# Designing a minibinder against a bacterial leucine-rich repeat protein

The target is a bacterial protein containing a leucine-rich repeat domain, and the sequence used here may be just one domain of it.

Target sequence: MSCAKFCNAQLPELEHLELWLGIEDYGSDTTVDDLQPILTDRLFPKLRYLGLRDSEIADRIAIALADAPVLEQIKVLDLSLGTLRDVGAEALLNNPAIAQLEKLDIHHHYVSDELVTRLEELGIELDASDRQEEEEYGDESYFYVAVSE

The binder has 71 residues and starts as: QSKRRKRKIRLILKINGEVIMSLKDATYDEGSPLPLQANLQSLKLKPENPTATYTDKSGDSLTFEMEELDN

The two are predicted to dock like this:
């Protein structure tokens, strides 16, 4: 193992990192790939809270988190204010580390009541308030992030 | 009509001056600072002040930088 660049306890006191992403979903994983250093490289040894908020790619982020080392480290995951739907919620439920969180915050979401119930059954603190309904226009469904100030 | 519109940006994170992440498809809502937090310290980016830094007690720094892509 070679980690000379990051083994010197860089940012040894960082416990809380929050990003408001505003990312639009163009059907590609390249933007989620850009997040991999935060998800996989264990850059912040004391990180407890990770917020990746206000994102149209919330499902893709959740899928990436479902296999990511950072989920085993943090205690609070915040995917709120985005377009999280069932595919993302189900991906999180498939990783046993999700049950080790102290809190999951997904408020403002499109997750079905069935999957919210499954998340509640984990026994962790859950903020799944403000469930949204998709807008349908013609053959298309529309999902919106929360409007920021 | 409002001045508000989305601007395409690259969000760059640096530790002690070295780039660790470059997020190329982020957006910025014109007129509203981009909110970020490191250890509950609010760090807000906008085009006229596109860089913000959190420094911990050890002297290590995490820098957030926005770079506009819309021209």
């Amino acid at each position: 193992m070679s980690c000379a660049k990051f083994c010197n306890a860089q940012l040894p006191e960082l416990e809380h990192l929050e990003l408001w992403l505003g990312i639009e979903d163009y059907g590609s994983d390249t933007t989620v790939d850009d997040l991999q250093p935060i998800l996989t490289d264990r850059l912040f040894p004391k990180l407890r809270y990770l917020g990746l908020r206000d994102s149209e790619i919330a499902d893709r982020i959740a899928i990436a988190l479902a296999d990511a080392p950072v989920l085993e480290q943090i205690k609070v995951l915040d995917l709120s204010l985005g377009t999280l739907r069932d595919v993302g919620a189900e991906a999180l439920l498939n990783n046993p580390a999700i049950a080790q969180l102290e809190k999951l915050d997904i408020h403002h979401h499109y997750v079905s009541d069935e999957l919210v119930t499954r998340l509640e059954e984990l026994g962790i603190e859950l903020d799944a308030s403000d469930r949204q309904e998709e807008e349908e226009y013609g053959d298309e469904s529309y999902f919106y992030v929360a409007v920021s100030e | 009509q409002s001045k508000r519109r989305k601007r395409k940006i690259r969000l760059i994170l640096k530790i002690n001056g070295e780039v660790i992440m470059s997020l190329k498809d982020a957006t910025y809502d014109e007129g509203s600072p981009l909110p970020l937090q490191a250890n509950l310290q609010s760090l807000k980016l906008k085009p006229e002040n596109p860089t913000a830094t959190y420094t911990d007690k050890s002297g290590d720094s995490l820098t957030f930088e926005m770079e506009e892509l819309d021209n």

The site centres on the target's strand from H16 to W20, flanked by loops and by helical residues between T31 and I38. Each round mutates the best binder so far, the current lead. All structures and outcomes here are model predictions, untested by experiment.

## The central strand and its surroundings

Round 1: what does R4G+N16L+E18L+T27V do? Binder T27 hydrogen-bonds to the backbone of target G22 and rests against target E24. Binder N16 grazes target Q10, while binder R4 and E18 have no steady contacts.

Result: Predicted affinity is much lower, and no reliable bound arrangement emerges. Valine lacks threonine's hydrogen-bonding hydroxyl, a possible cause, though any of the four mutations could contribute.

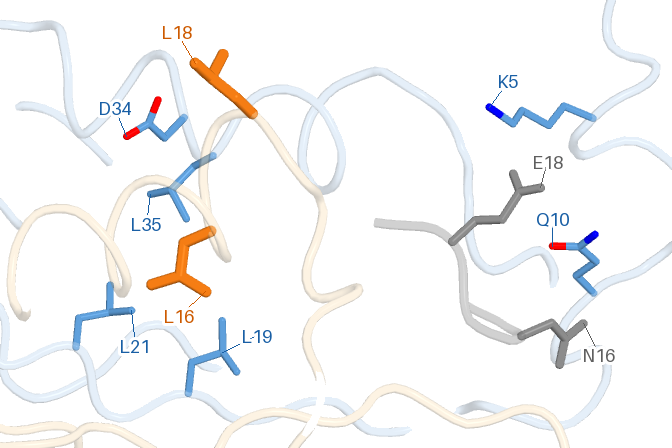
N16L and E18L overlaid on the earlier pose near target Q10, L19 and L35, with old side chains gray, new ones orange and target residues blue. Here and below, any dashes link polar atoms that lie close in one sampled model; some don't hold up in repeat predictions, and the text doesn't count them.

Round 2: how does L40F fare, in a binder loop where leucine leans on target H16?

Result: It is predicted to impair binding severely, leaving the binder's placement uncertain. The larger, rigid ring may not fit here.

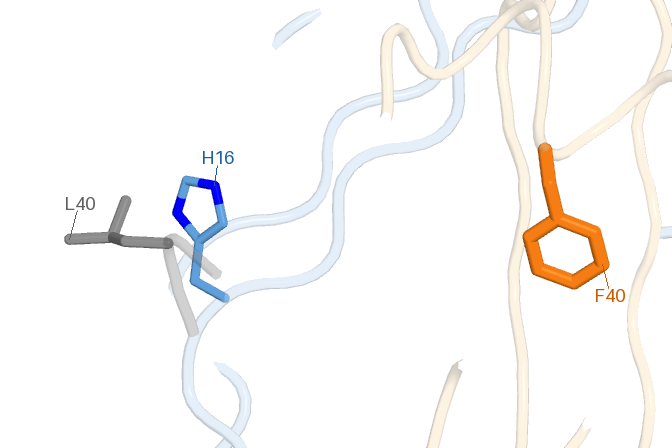
L40F overlaid on the earlier pose beside target H16.

Round 3: what about L23F+L34Y+Q37T+Y54L? Binder L23 sits against target I23, T31 and L35, and binder L34 brushes target W20. Binder Q37 hydrogen-bonds to target H16 and pairs backbones with target E18, while binder Y54 covers target L11 and L14.

Result: Predicted affinity falls steeply, with no dependable pose. Several packing surfaces change shape together, so the cause cannot be singled out.

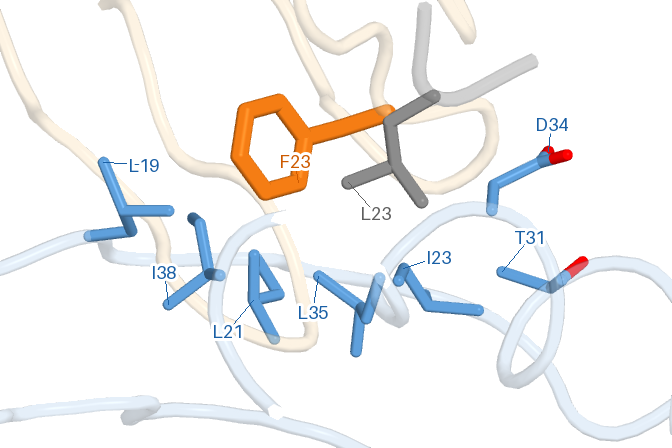
L23F overlaid on the earlier pose among target I23, T31 and L35.

## The loop around target E13 and the strand's ends

Round 4: what follows from D56S, where the binder's aspartate lies against target L11 and E13?

Result: The mutation is predicted to improve binding and joins the current lead. Binder S56 hydrogen-bonds to target E13, as do the backbone of binder K57 and both the backbone and side chain of binder S58. Replacing a negative charge with a small hydroxyl probably lets the glutamate settle into this turn.

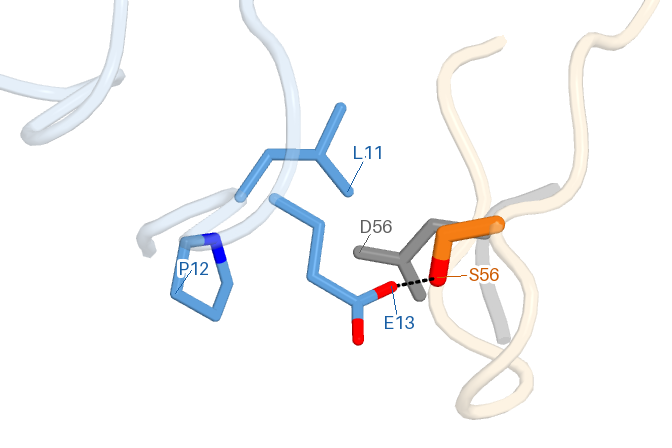
D56S beside target L11, P12 and E13.

Round 5: how does L23I+D25E+N39W+K57Q perform? Binder L23 and D25 meet the target's helical region, D25 through a hydrogen bond to target T31. Binder N39 hydrogen-bonds to the backbone of target E15 and H16, and the backbone of binder K57 to target E13.

Result: Predicted affinity is far lower, and the complex cannot be modelled with confidence. Bulky tryptophan is a plausible suspect, since it cannot reproduce asparagine's compact hydrogen bonding.

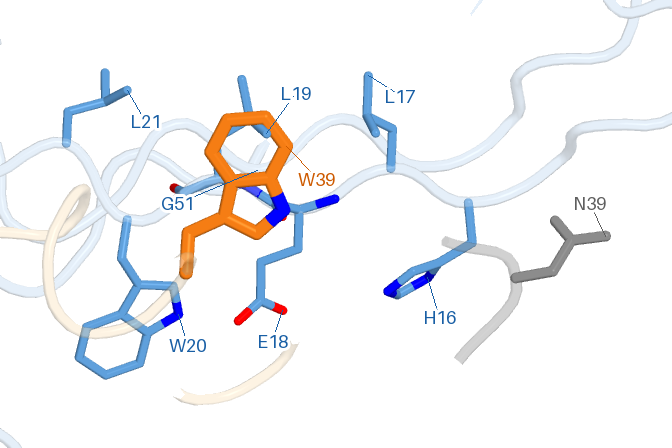
N39W overlaid on the earlier pose along target H16 to L21.

Round 6: what happens with P35R, which replaces the binder proline lying on target W20?

Result: This is predicted to impair binding sharply, with no trustworthy pose. Proline restrains the backbone and stacks well on aromatic rings, which may matter in this particular sequence.

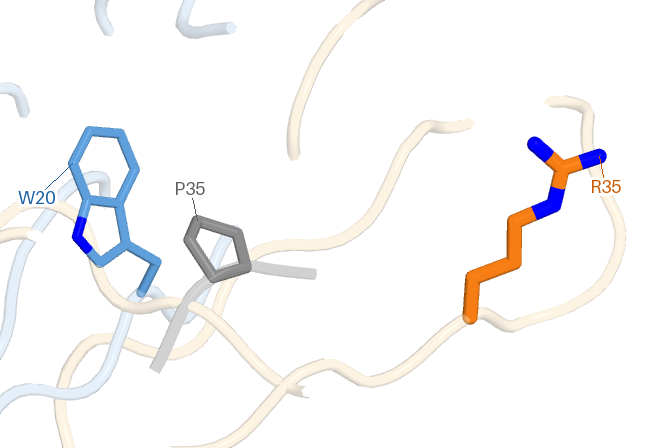
P35R overlaid on the earlier pose next to target W20.

Round 7: what is the effect of S32K, at a binder loop position with no steady target contact?

Result: Predicted affinity drops a long way. The lysine only skims target V147. Elsewhere, binder L23 loses contact with target I23, binder K24 its salt bridge to target D34, and binder D25 its hydrogen bond to target T31. The helical side of the interface seems to loosen, for reasons the contacts don't reveal.

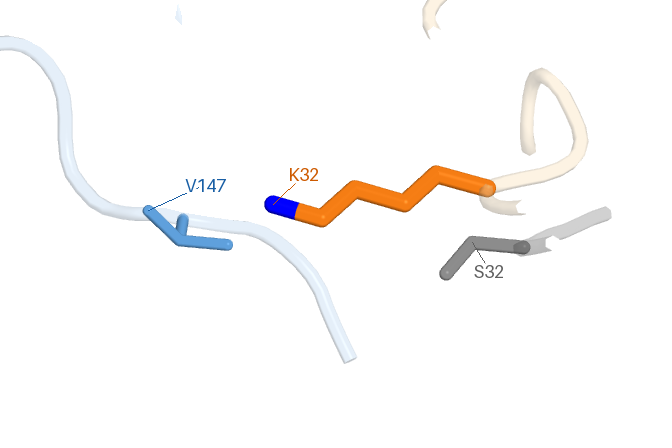
S32K near target V147.

## The hydrophobic surfaces and their polar rim

Round 8: where does R4F+D25E+L36K+L62M lead? Binder R4 has no steady partner, binder D25 hydrogen-bonds to target T31, and binder L36 and L62 rest on target L19 and L11, respectively.

Result: The set is predicted to impair binding heavily and yields no convincing pose. Putting a charged lysine against a leucine could be costly, although that mutation is not tested alone.

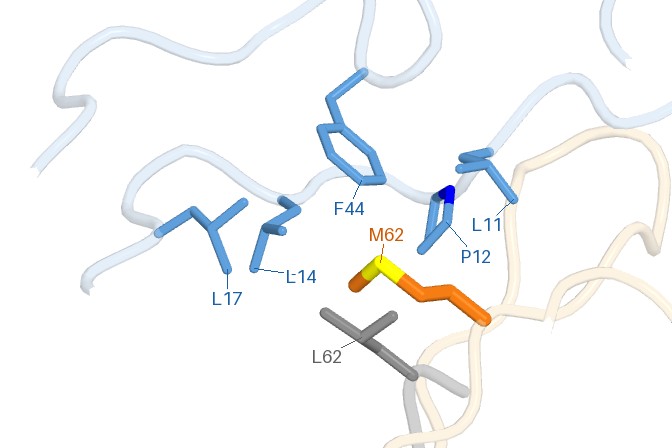
L62M near target L11, L14, L17 and F44.

Round 9: what comes of I15L+M21L? Binder I15 contacts target A9, Q10 and F44, and binder M21 contacts target D34, L35 and I38.

Result: Predicted affinity is much lower, and the pose becomes uncertain. Both positions stay hydrophobic, which suggests that shape matters for at least one, whether in the interface or the binder's own fold.

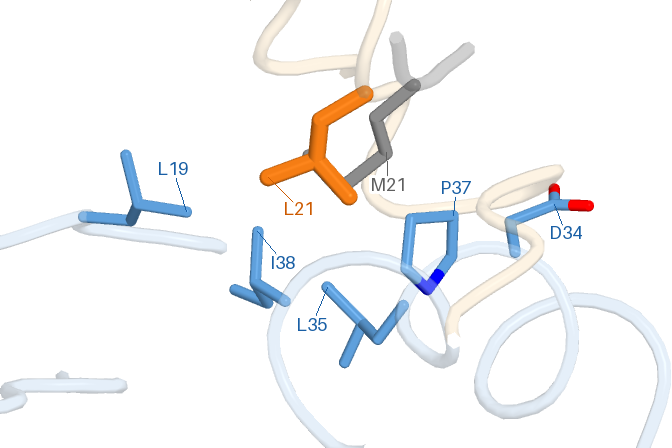
M21L overlaid on the earlier pose by target D34, L35 and I38.

Round 10: how does Q37R+L62F do? Binder Q37 engages target H16 and E18, and binder L62 lies against target L11.

Result: The pair is predicted to impair binding greatly, again without a reliable complex. Both replacements are larger, so crowding at either is possible.

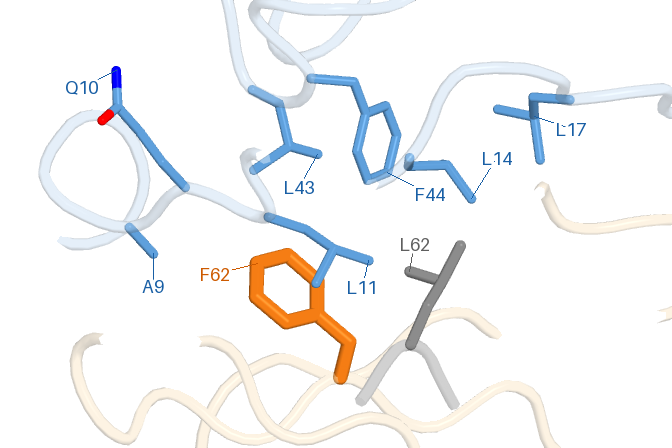
L62F among target L11, L14, L17 and F44.

Round 11: what does Q37K+T53I+S58D+D60N bring? Binder Q37 bonds to target H16 and E18, binder T53 has no steady contact, binder S58 hydrogen-bonds to target E13, and binder D60 touches target L11.

Result: Predicted affinity is far lower. Binder K37 keeps the backbone pairing but loses the bond to target H16, and the same helical-side contacts disappear as in round 7. Binder D58 trades hydrogen bonds for a negative charge close to target E13, so repulsion is a likely contributor.

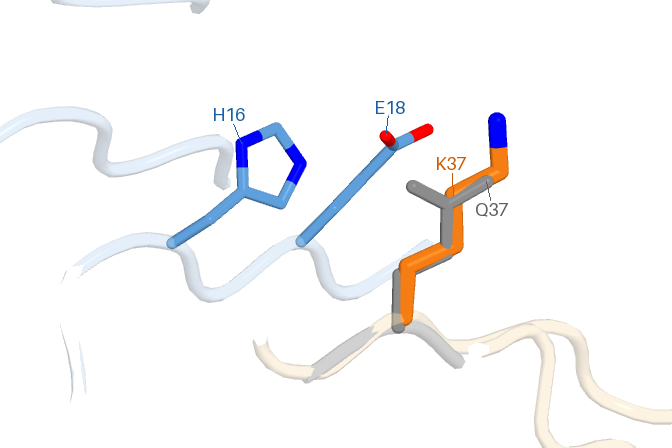
Q37K beside target H16 and E18.

Round 12: what about K6I+D25A? Binder K6 lightly touches target G22 and E24, while binder D25 hydrogen-bonds to target T31.

Result: These mutations are predicted to impair binding badly, and no clear pose results. Alanine cannot make the side-chain hydrogen bond, though K6I may also be responsible.

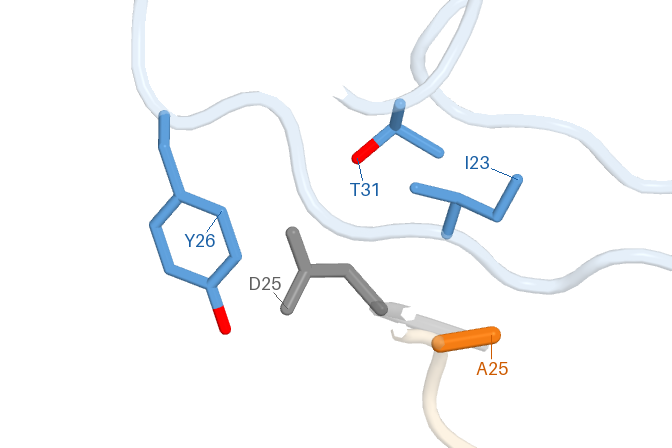
D25A overlaid on the earlier pose near target I23, Y26 and T31.

## The paired strand and neighbouring loops

Round 13: how does V19E+S32K+Q37K+K44E fare? Of these binder residues, only Q37 has steady contacts, with target H16 and E18.

Result: Predicted affinity is higher, and all four are carried into the current lead. Binder K37 lies against target H16 and E18 with its backbone pairing intact, and binder K32 reaches target S148. Binder E19 grazes target C3, binder E44 has no steady partner, and binder L40 leaves target H16.

Lysine may suit the acidic neighbour E18 on the target, but no salt bridge appears and the contacts do not explain the gain. S32K alone was strongly unfavorable, so its effect evidently depends on the accompanying mutations.

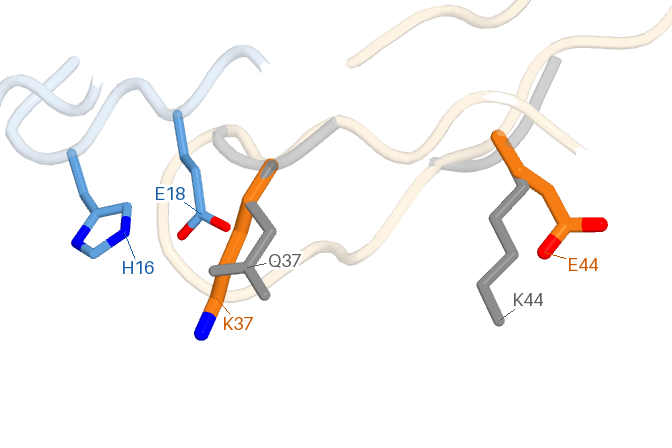
Q37K and K44E, with target H16 and E18.

Round 14: what happens with L23E+K32R? Binder L23 now nestles against target T31, D34 and L35, and binder K32 touches target S148.

Result: Predicted affinity plunges, with no credible pose. Glutamate would bring a negative charge to a partly hydrophobic spot beside target D34, a likelier culprit than the exchange of two basic residues.

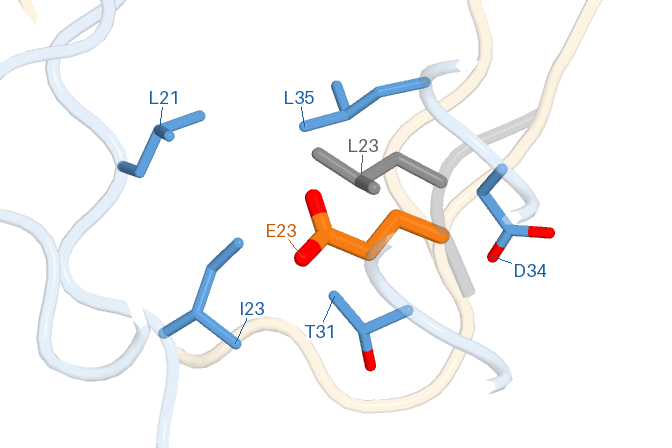
L23E among target I23, T31, D34 and L35.

Round 15: what does E19R+P35S+L36V+A38Y do? Binder P35 and L36 sit on target W20 and L19. Binder E19 just reaches target C3, and binder A38 skims target L14 and H16.

Result: The combination is predicted to impair binding substantially. Binder S35 and V36 keep their partners, S35 adds a backbone bond to target W20, and binder Y38 rests on target L14. However, binder R19 has no steady contact, binder I15 leaves target Q10, and binder S58 loses its backbone bond to target E13. The reshaped strand may displace these neighbouring regions.

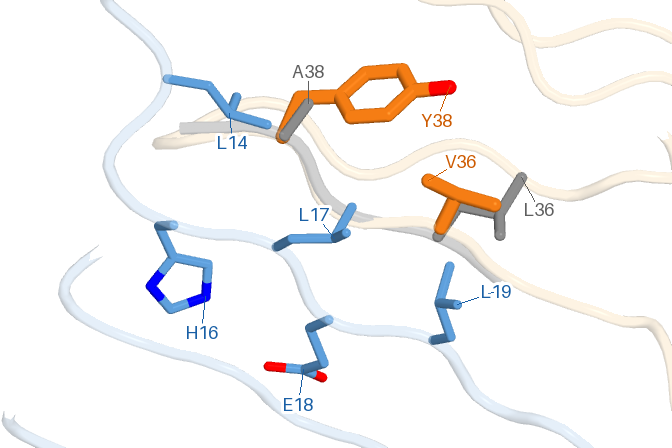
L36V and A38Y along target L14 and H16 to L19.

Round 16: what is the effect of K57R+S61V? The backbone of binder K57 hydrogen-bonds to target E13, and binder S61 brushes target L11.

Result: The pair is predicted to improve binding, and both enter the current lead. Those contacts stay the same, while binder M21 loses touch with target P37, so the contacts offer no explanation. Valine favors strands and might steady the binder.

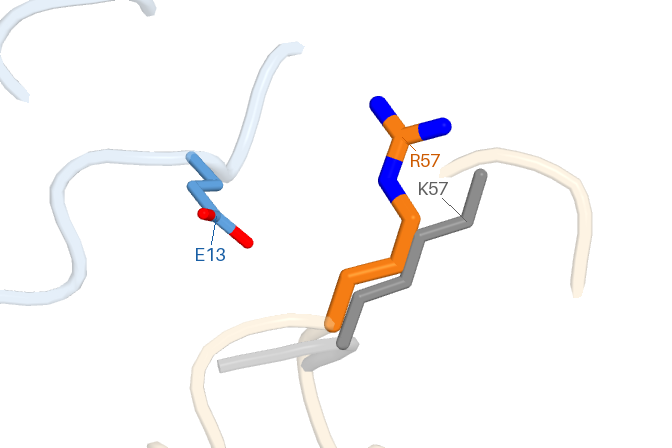
K57R beside target E13.

Round 17: how does P35R behave in the current lead, where the binder's proline still lies on target W20?

Result: Predicted affinity is about unchanged, and the mutation is not kept. Binder R35 rests on target W20 and pairs backbones with it, and binder M21 and K24 gain packing against target P37 and D34. Perhaps offsetting this, binder D25, T27 and L34 lose interactions with target T31, L21 and W20, respectively. The contrast with round 6 suggests that the need for proline depends on the rest of the binder.

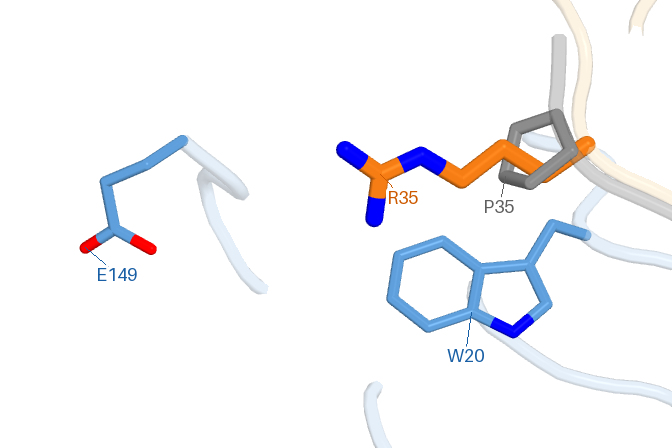
P35R near target W20 and E149.

## What this target wants

The best design is the lead from round 16, carrying V19E+S32K+Q37K+K44E+D56S+K57R+S61V. Its predicted affinity is far higher than the starting binder's, and its interface is modelled with confidence.

Final sequence: QSKRRKRKIRLILKINGEEIMSLKDATYDEGKPLPLKANLQSLELKPENPTATYTSRSGDVLTFEMEELDN

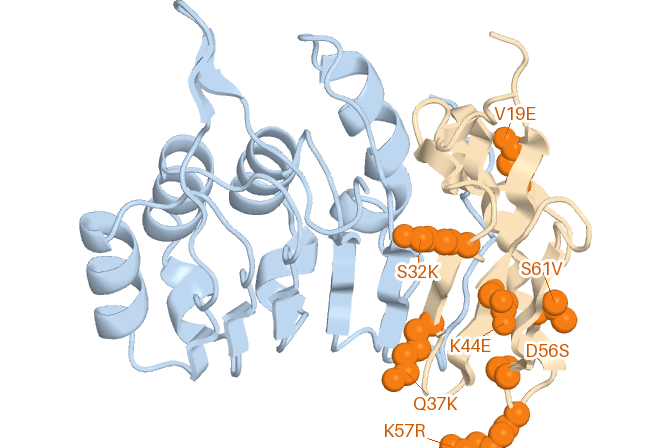
The final complex, with the target pale blue, the binder pale orange and side chains that differ from the start shown as orange spheres.

The predictions favor a binder that follows the target's central strand, with binder T27, K37 and N39 pairing backbones with target L21, E18 and H16. Around target E13, they favor small hydroxyl side chains at binder positions 56 and 58 and disfavor acidic ones. D56S is the only gain traceable to one mutation.

Hydrophobic packing carries much of the remaining interface. Binder Y54 and L62 cover target L11, binder L36 and F64 meet target L19, and binder L34 and P35 lie on target W20. Binder I15 sits by target A9 and Q10, and binder M21 and L23 fit against target L35. At the rim, the models favor keeping binder K24 for its salt bridge to target D34 and binder D25 for its hydrogen bond to target T31.

The predictions argue against extra bulk at binder positions 39 and 40, charge at 23 and 36, and even conservative swaps in the hydrophobic contacts, though most of that evidence comes from combined mutations. Positions 32 and 35 are best judged afresh in each new sequence.